# Antibody recognition of a DUF1127 domain protein

The target is a DUF1127 domain-containing protein from Roseobacteraceae; the sequence used may represent just one domain of it.

Target sequence: METTYTANSTTSWFSAPIEALRVNLQKRKIYRQTYCELSSLSDRALADLGLSRSMIKSLAREAAYGA

Its site is largely helical. A helical stretch ending in A47, D48 and L49 leads through a short loop, G50 to S52, into a helix bearing M55, S58 and L59. The binder is an antibody Fv.

Starting design: VH: QVQLQESGPGLVKPSETLSLTCTVSGGSISGRVSLWGWIRQPPGKGLEWIGSIYDGEDTYYNPSLKSRVTISVDTSKNQFSLKMNSMTAADTAVYYCARLRLKLDFSPILKTLFYIDYWGQGTLVTVSS VL: QSALTQPPSVSGAPGQRVAISCTGSSASIGRYNGVHWYQQLPRTAPKLLIYGNNKRPSGVPDRFSGSQSGTSASLVITGLQPEDEADYFCQSRQRGRPMLVFGTGTKVTVL

Here is the predicted structure of the unmutated complex.
């Protein structure tokens, strides 16, 4: 019998601030990874993507926290 | 839902400056990563991108128009604007303001998507003496 | 200006399939960018129909589909309806900068 591992649902409201923190940390990780990946691209690779270096921060922000 | 509305004069004399304003409702012009732009369409003809402003400060203009165009944002009024100098009869067109998206797409290889998800209703600008 | 090339018009009877081509160059259509499509009903503003080659925004019927191969893209309308009679524009970006490039436009006529 699989216990409802969804039994975490009985504590989900209690753990809501912790879950919100964990989700935010995941978004920060996505931001750093995207920023680093784009920043490591050569000027030619950025141009092939239609990007300027001035756009990298905003694009990483969108990828992590986007609409 | 975001809505865009152009306002400004419908008639401009040759050599004068066109000034249009786009009012954004149903959403904030600032806050998140935002692109706001202008497109025009001569009557019975195709679409031409004029320019856009990225993240409230970085402007990008069509090279053929760059010398005559300025796009700016007024966050306090939730508006952005187009100024175009030295208007001629060739500039007669319907002018649209727009919300643009610039997104990364990793499937299957990294590419960028630069497109318009909301258009204003358009305003006809006629250049005539 | 380096407009993307589209046929000036296509036509079909209700229920039929029509396809609209969009042809660019390596500077405008390739693996590093997507092609987007707009529908412009008579005397109205354009509306986003397809983005990222083949993605439909909410509210767009699944009879509209898109694809991209090489330096070309295609919009396909199946089950053509009278209300699909409109102008259709493809759009991409210029390589090297965030500049939008539109197609020449295609009028779809429903017979």
């Amino acid at each position: 019998m699989e216990t409802t591992y969804t039994a975490n649902s009985t504590t989900s409201w209690f753990s809501a601030p912790i879950e919100a923190l964990r989700v935010n940390l995941q978004k920060r990780k996505i931001y750093r990874q995207t920023y680093c990946e784009l920043s490591s691209l050569s000027d030619r690779a950025l141009a092939d993507l239609g990007l300027s270096r001035s756009m990298i921060k905003s694009l990483a922000r969108e990828a992590a926290y986007g609409a | 839902q975001v809505q865009l509305q152009e306002s400004g004069p419908g008639l401009v004399k040759p050599s004068e400056t066109l000034s249009l304003t786009c009012t954004v409702s149903g959403g904030s012009i600032s806050g998140r990563v935002s692109l706001w732009g202008w497109i025009r369409q001569p009557p019975g003809k195709g679409l031409e991108w004029i320019g856009s402003i990225y993240d409230g400060e970085d402007t990008y203009y069509n090279p053929s128009l760059k010398s005559r165009v300025t796009i700016s944002v007024d966050t306090s009024k939730n508006q952005f604007s187009l100024k175009m100098n030295s208007m001629t009869a060739a500039d007669t067109a319907v002018y649209y303001c727009a919300r643009l998206r610039l997104k990364l797409d990793f499937s299957p290889i990294l590419k960028t998507l630069f497109y318009i998800d909301y258009w204003g209703q358009g305003t006809l600008v006629t250049v005539s003496s | 200006q380096s407009a993307l090339t589209q046929p000036p018009s296509v036509s079909g009877a209700p229920g039929q399939r029509v396809a609209i081509s969009c042809t660019g160059s390596s500077a405008s259509i390739g693996r590093y960018n997507g092609v987007h499509w707009y529908q412009q009903l008579p005397r109205t503003a354009p509306k986003l129909l397809i983005y990222g080659n083949n993605k439909r925004p909410s509210g767009v019927p699944d009879r509209f589909s898109g694809s991209q191969s090489g330096t070309s893209a295609s919009l396909v309308i199946t089950g053509l309806q009278p209300e699909d009679e409109a102008d259709y524009f493809c759009q991409s970006r210029q390589r090297g900068r965030p500049m939008l490039v539109f197609g020449t436009g295609t009028k779809v006529t429903v017979l």

Numbering runs sequentially along each chain, and binder residues are labelled heavy or light. At the outset, heavy CDR-H3 lies against target L38, L49, L51, M55 and L59, CDR-H2 also covers M55, and the light chain meets the region around target D48.

All structures and outcomes here come from computational prediction and may differ from real binding. Each mutant is made from, and compared with, the best design so far, called the reference.

## 1. Heavy Y54V

For binding to the target, heavy Y54V is predicted to be inconsequential. The CDR-H2 tyrosine packs against target M55, whereas the shorter valine only grazes S54, M55 and S58. Elsewhere, heavy R32 gains a backbone hydrogen bond to target R61. Either the ring contributes little or the new bond offsets its loss. The starting design remains the reference.

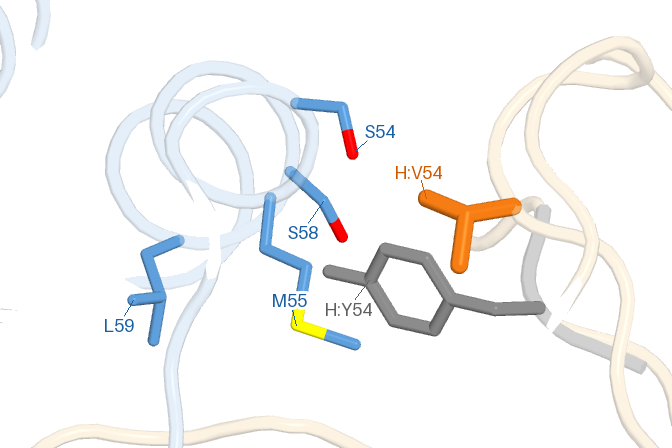
Heavy Y54V beside target S54, M55, S58 and L59, with the old side chain gray, the new one orange and the target's residues blue. These views use one predicted model apiece and draw its polar contacts as dashes; some don't hold up in repeat predictions, and the text doesn't count them.

## 2. Heavy L104R/L110V

Heavy L104R/L110V seems to diminish predicted affinity. In the reference, these CDR-H3 leucines rest on target L38 and L49, respectively. The mutant cannot be placed with confidence, so its contacts are unknown. A charge beside one target leucine and a shorter side chain beside the other could each be costly, and neither mutation is kept.

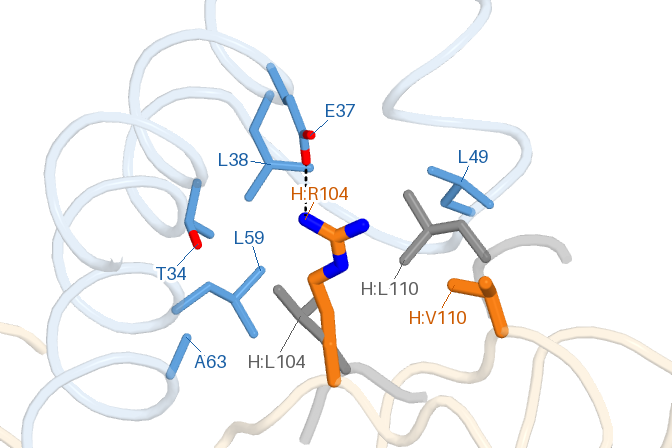
Heavy L104R/L110V with target T34, E37, L38, L49, L59 and A63.

## 3. Heavy F106Y/P108G

With heavy F106Y/P108G, the mutant is expected to outperform the reference as a binder. Neither original CDR-H3 residue touches the target steadily, and nor does the glycine, but the tyrosine hydrogen bonds to target E37. Its added hydroxyl is a natural donor for a carboxylate, while glycine may free the loop to reach it. The two effects cannot be separated, and both mutations pass into the new reference.

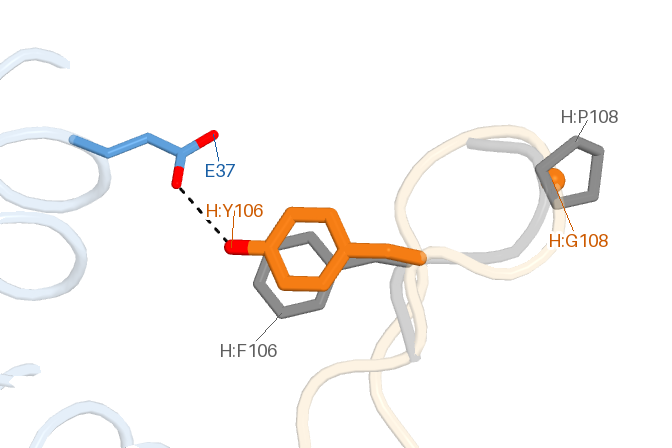
Heavy F106Y/P108G with target E37.

## 4. Heavy I116F/light P98A

The model suggests that heavy I116F/light P98A raises affinity for the target. Heavy position 116, in CDR-H3, has no steady target contact before or after, and the CDR-L3 alanine gives up the proline's packing on target M55.

Other contacts rearrange. Heavy V33 now packs on target S58 and L59, and heavy F114 on G50. Heavy D55 loses a hydrogen bond to target S58, while heavy K103 and L104 leave E62 and L38, respectively. The benefit therefore appears indirect, perhaps a reseating of the loops, and cannot be assigned to either mutation. Both are carried forward.

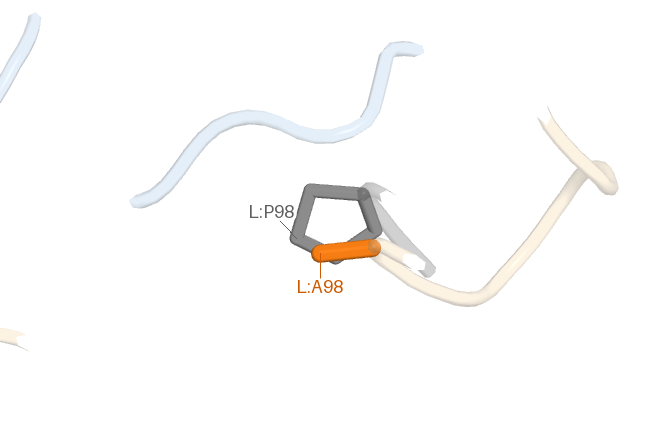
Light P98A, with the old binder laid onto the new pose and no target residue close enough to be drawn.

## 5. Heavy R32E

Carrying heavy R32E, the binder is predicted to attach about as firmly as before. The CDR-H1 arginine forms a salt bridge with target E62; the glutamate loses it and merely brushes R61. That a charge reversal costs so little suggests the bridge is dispensable, as solvent-exposed ion pairs often are. The reference is unchanged.

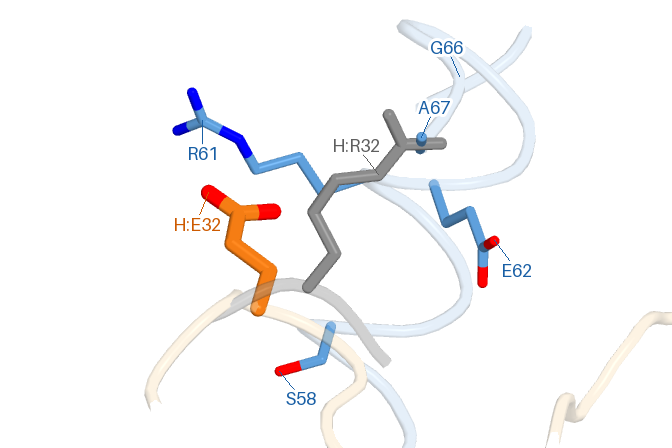
Heavy R32E with target S58, R61, E62, G66 and A67.

## 6. Heavy R32E/light A98L

In the heavy R32E/light A98L mutant, predicted recognition of the target is better. The salt bridge to target E62 again disappears, and the glutamate finds no steady partner. The leucine lightly touches target G50 and M55, which the alanine does not reach, and neighbouring light R97 gains a backbone-to-backbone hydrogen bond with target A47.

Because heavy R32E alone is neutral on the same reference, the gain points to light A98L, at least in this combination. The larger nonpolar side chain may help settle CDR-L3 against the target. This mutant becomes the reference.

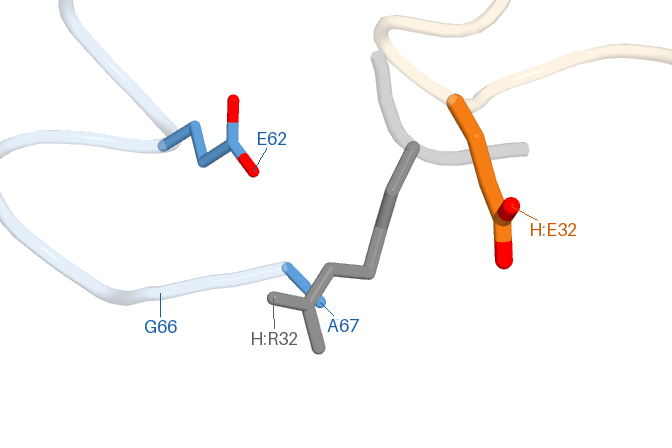
Heavy R32E with target E62, G66 and A67.

## 7. Heavy F114L/light R93S

Heavy F114L/light R93S is predicted to be very harmful to binding. In the reference, heavy F114 lies on target G50, while light R93 packs on L49 and G50 and hydrogen bonds to the backbone of D48 and L49. No reliable pose emerges for the mutant.

Glycine exposes backbone on which a flat ring can rest, and arginine suits the carbonyls left free at a helix end. Shrinking both residues plausibly strips this turn of its partners, though their shares are unknown. The reference stands.

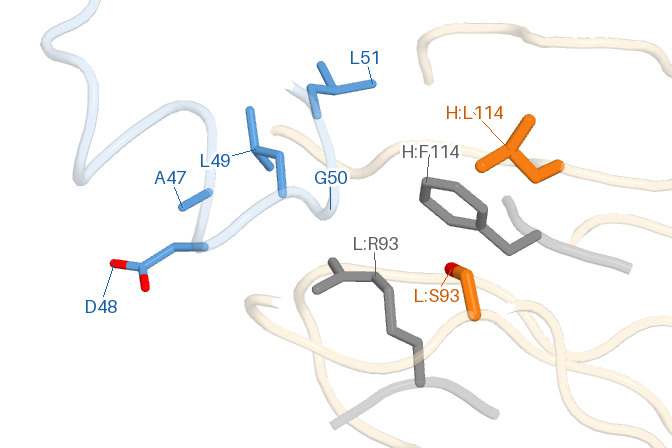
Heavy F114L/light R93S with target A47, D48, L49, G50 and L51.

## 8. Heavy V33F/L104H

Heavy V33F/L104H seems to diminish modelled affinity sharply. The CDR-H1 valine fits against target S58, L59 and E62, but phenylalanine packs on R61 and E62 instead. Histidine retains the leucine's contact with target L59 and adds A63. Across the site, light R97 loses its backbone bond to target A47.

The bulky ring may displace the binder, or histidine may be too polar for its leucine partner. New contacts need not mean a better fit, and both mutations are dropped.

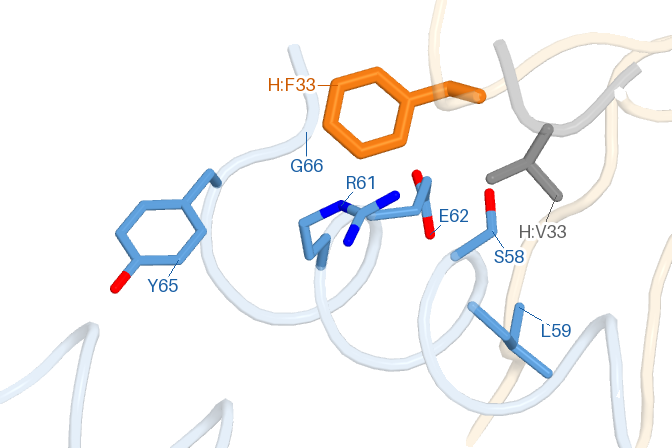
Heavy V33F with target S58, L59, R61, E62, Y65 and G66.

## 9. Heavy L110V/F114Y

Set against heavy L110V/F114Y, the reference is expected to remain the better binder. Valine scarcely reaches target L49, on which the leucine packs. Tyrosine preserves the ring's contact with target G50 and adds a hydrogen bond to its backbone. Thinner nonpolar packing is a plausible cause, consistent with mutant 2, but a cost from burying the hydroxyl cannot be excluded. Neither mutation is retained.

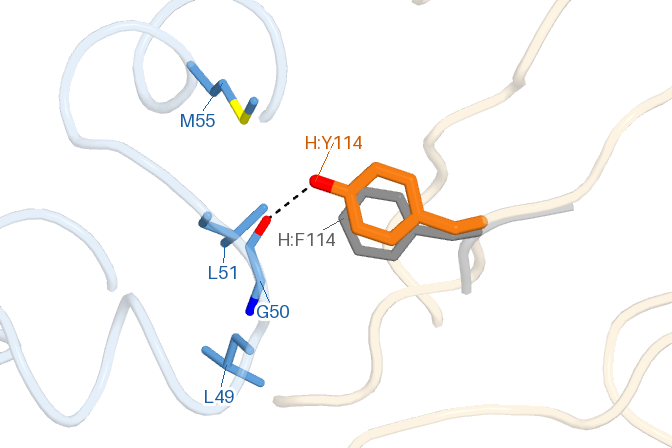
Heavy F114Y with target L49, G50, L51 and M55.

## 10. Heavy L104D/Y106D

The model suggests that heavy L104D/Y106D leaves affinity far lower than before. The leucine packs on target L59 and the tyrosine bonds to E37; with aspartates in their place, the pose is uncertain. One carboxylate would face a nonpolar side chain and the other a like charge, so desolvation and repulsion are both likely penalties. The reference is kept.

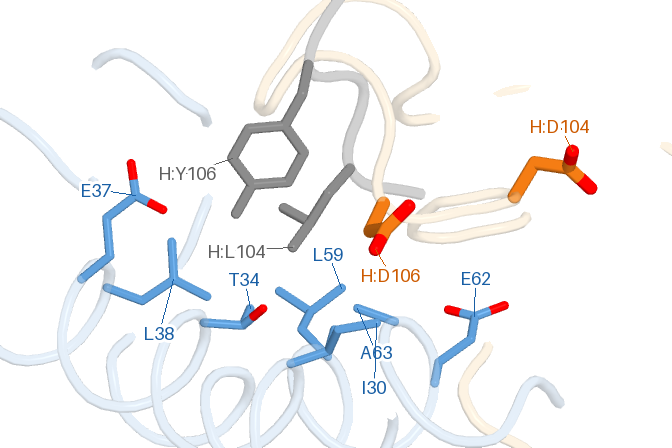
Heavy L104D/Y106D, laid onto the earlier design's pose, with target I30, T34, E37, L38, L59, E62 and A63.

## 11. Heavy Y106F/F114L

Carrying heavy Y106F/F114L, the binder is expected to attach much less firmly. Without its hydroxyl, heavy residue 106 exchanges the hydrogen bond to target E37 for packing on T34. Leucine at heavy 114 loses steady contact with the target, leaving G50 without the ring. Heavy L102 gains packing on target M55, evidently too little to compensate.

The result agrees with mutants 3 and 7 in suggesting that the hydroxyl and the ring are useful, although it isolates neither. The mutant is set aside.

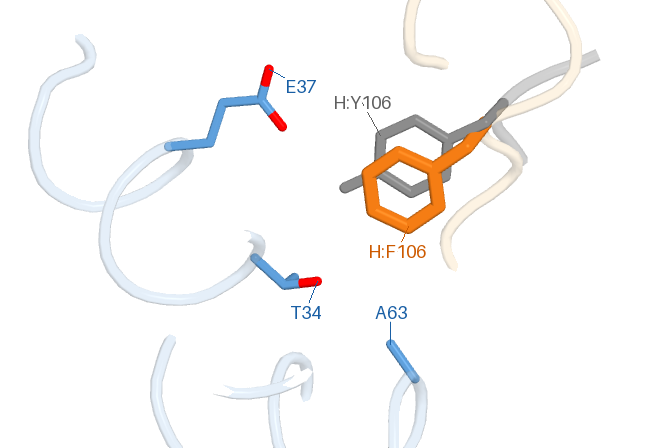
Heavy Y106F with target T34, E37 and A63.

## 12. Heavy Y54L/T112K

In the heavy Y54L/T112K mutant, computed recognition is far poorer. The tyrosine normally covers target M55, while the CDR-H3 threonine hydrogen bonds to the backbone of L49 and packs on L49 and L51. The mutant's position on the target is unresolved.

Heavy position 54 tolerates valine in mutant 1, albeit on an earlier reference, so suspicion falls on lysine, which is long and charged for a place between leucines. The reference stays.

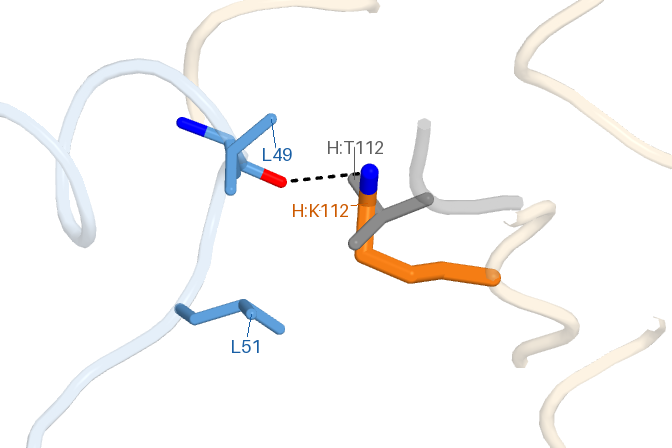
Heavy T112K with target L49 and L51.

## 13. Heavy T112D

For binding to the target, heavy T112D is predicted to be severely harmful. The threonine's backbone bond to target L49 and its packing on L49 and L51 give way to a complex that cannot be modelled reliably.

Here a single mutation is responsible. Threonine combines a hydroxyl donor with a methyl group, whereas aspartate is similar in size but offers neither. Together with the lysine mutant, this suggests a site that resists charge of either sign. Threonine is retained.

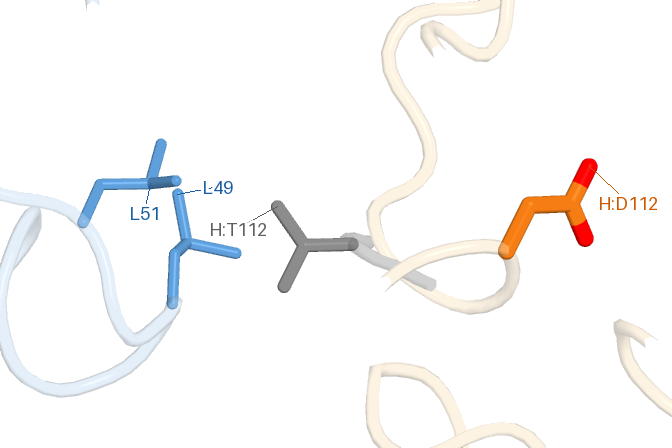
Heavy T112D, laid onto the earlier design's pose, with target L49 and L51.

## 14. Heavy R101W/L110Q

Heavy R101W/L110Q appears to lower predicted affinity. Tryptophan replaces a CDR-H3 salt bridge to target E62 with packing on A67, and glutamine makes only glancing contact with L49. Heavy Y54 and L102 gain packing on target S54 and M55, respectively, without rescuing the mutant.

As in mutant 9, weaker coverage of target L49 accompanies the decline, but the lost salt bridge may also contribute. The reference is unchanged.

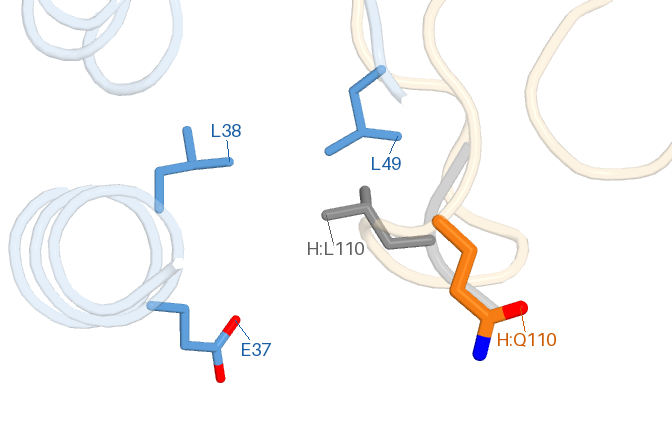
Heavy L110Q with target E37, L38 and L49.

## 15. Heavy V33H/light R93H

Compared with heavy V33H/light R93H, the reference is expected to be much the better binder. Heavy H33 only skims target E62, abandoning the valine's packing on S58 and L59. Light H93 keeps a hydrogen bond to the backbone of target L49, but loses the arginine's bond to D48 and its packing on L49 and G50.

Heavy F114 also leaves target G50, and light R97 releases A47. In exchange, heavy D55 forms a salt bridge with target R61, and heavy Y60 hydrogen bonds to S52 and S54. These polar gains apparently cannot replace the close fit at the turn and helix. Neither histidine is kept.

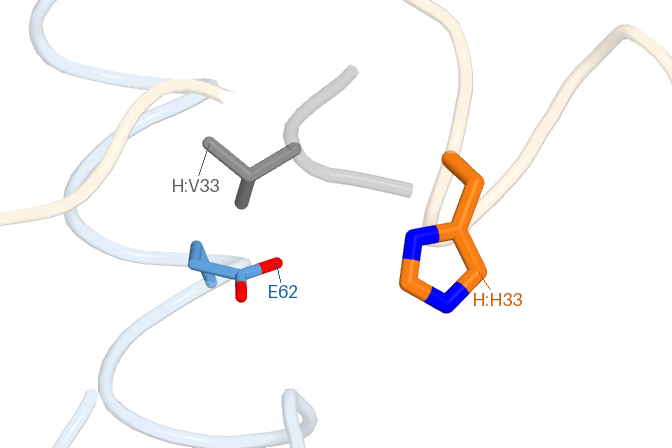
Heavy V33H, with the old binder laid onto the new pose, beside target E62.

## 16. Heavy I29S

The model suggests that heavy I29S leaves affinity higher than before. Neither isoleucine nor serine at this CDR-H1 position contacts the target steadily, so direct contacts do not explain the gain. Nearby heavy V33, however, acquires a backbone hydrogen bond to target E62, hinting that the smaller residue lets the loop adjust. The mutant becomes the reference.

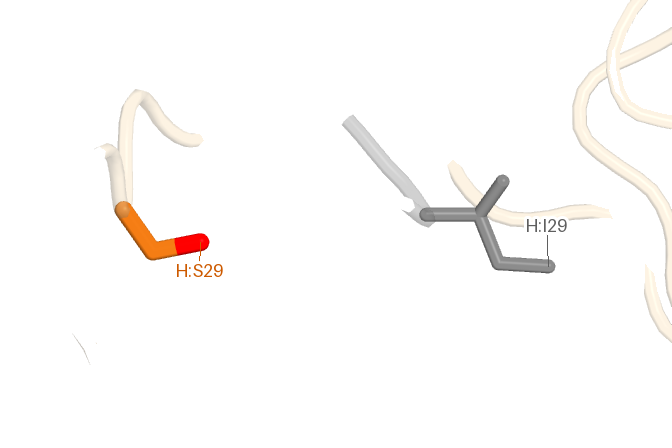
Heavy I29S, with the old binder laid onto the new pose and no target residue close enough to be drawn.

## The resulting design

Mutant 16 is the best design overall. It carries heavy I29S/R32E/F106Y/P108G/I116F and light P98L, the latter reached by way of alanine. Its interface is modelled with confidence, and it is predicted to bind far better than the starting design.

Final design: VH: QVQLQESGPGLVKPSETLSLTCTVSGGSSSGEVSLWGWIRQPPGKGLEWIGSIYDGEDTYYNPSLKSRVTISVDTSKNQFSLKMNSMTAADTAVYYCARLRLKLDYSGILKTLFYFDYWGQGTLVTVSS VL: QSALTQPPSVSGAPGQRVAISCTGSSASIGRYNGVHWYQQLPRTAPKLLIYGNNKRPSGVPDRFSGSQSGTSASLVITGLQPEDEADYFCQSRQRGRLMLVFGTGTKVTVL

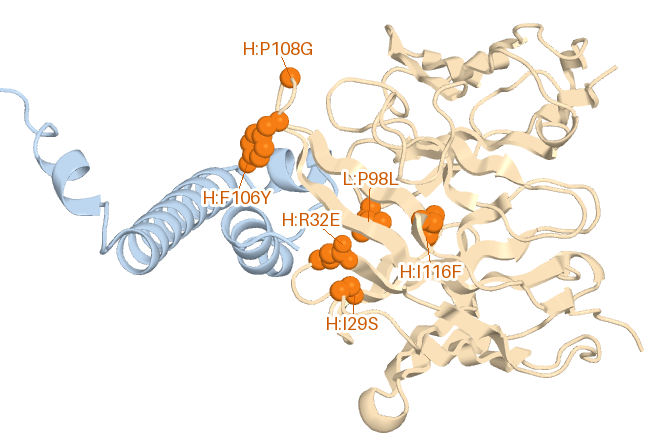
The whole final complex, with the target pale blue, the binder pale orange and side chains that differ from the start as orange spheres.

## What the target asks of a binder

The predictions favor a close fit around target D48 to L51. Heavy T112 has the clearest support, as a small, uncharged hydrogen bond donor that also packs against leucines. Evidence from paired mutations favors a full-length leucine at heavy 110, an aromatic ring at heavy 114 and arginine at light 93 to engage the backbone. Leucine at light 98 appears to support this region.

Along the following helix, they favor compact valine at heavy 33 and leucine at heavy 104, both against target L59, with heavy R101 paired to E62. Tyrosine at heavy 106 offers a donor to target E37. Heavy 32 and 54 look more permissive, and serine at heavy 29 shows that a position outside the interface can matter.

The predictions argue against charge at heavy 112 or 104, rings at heavy 33, shorter side chains around target L49 and G50, and trading established packing for extra polar contacts.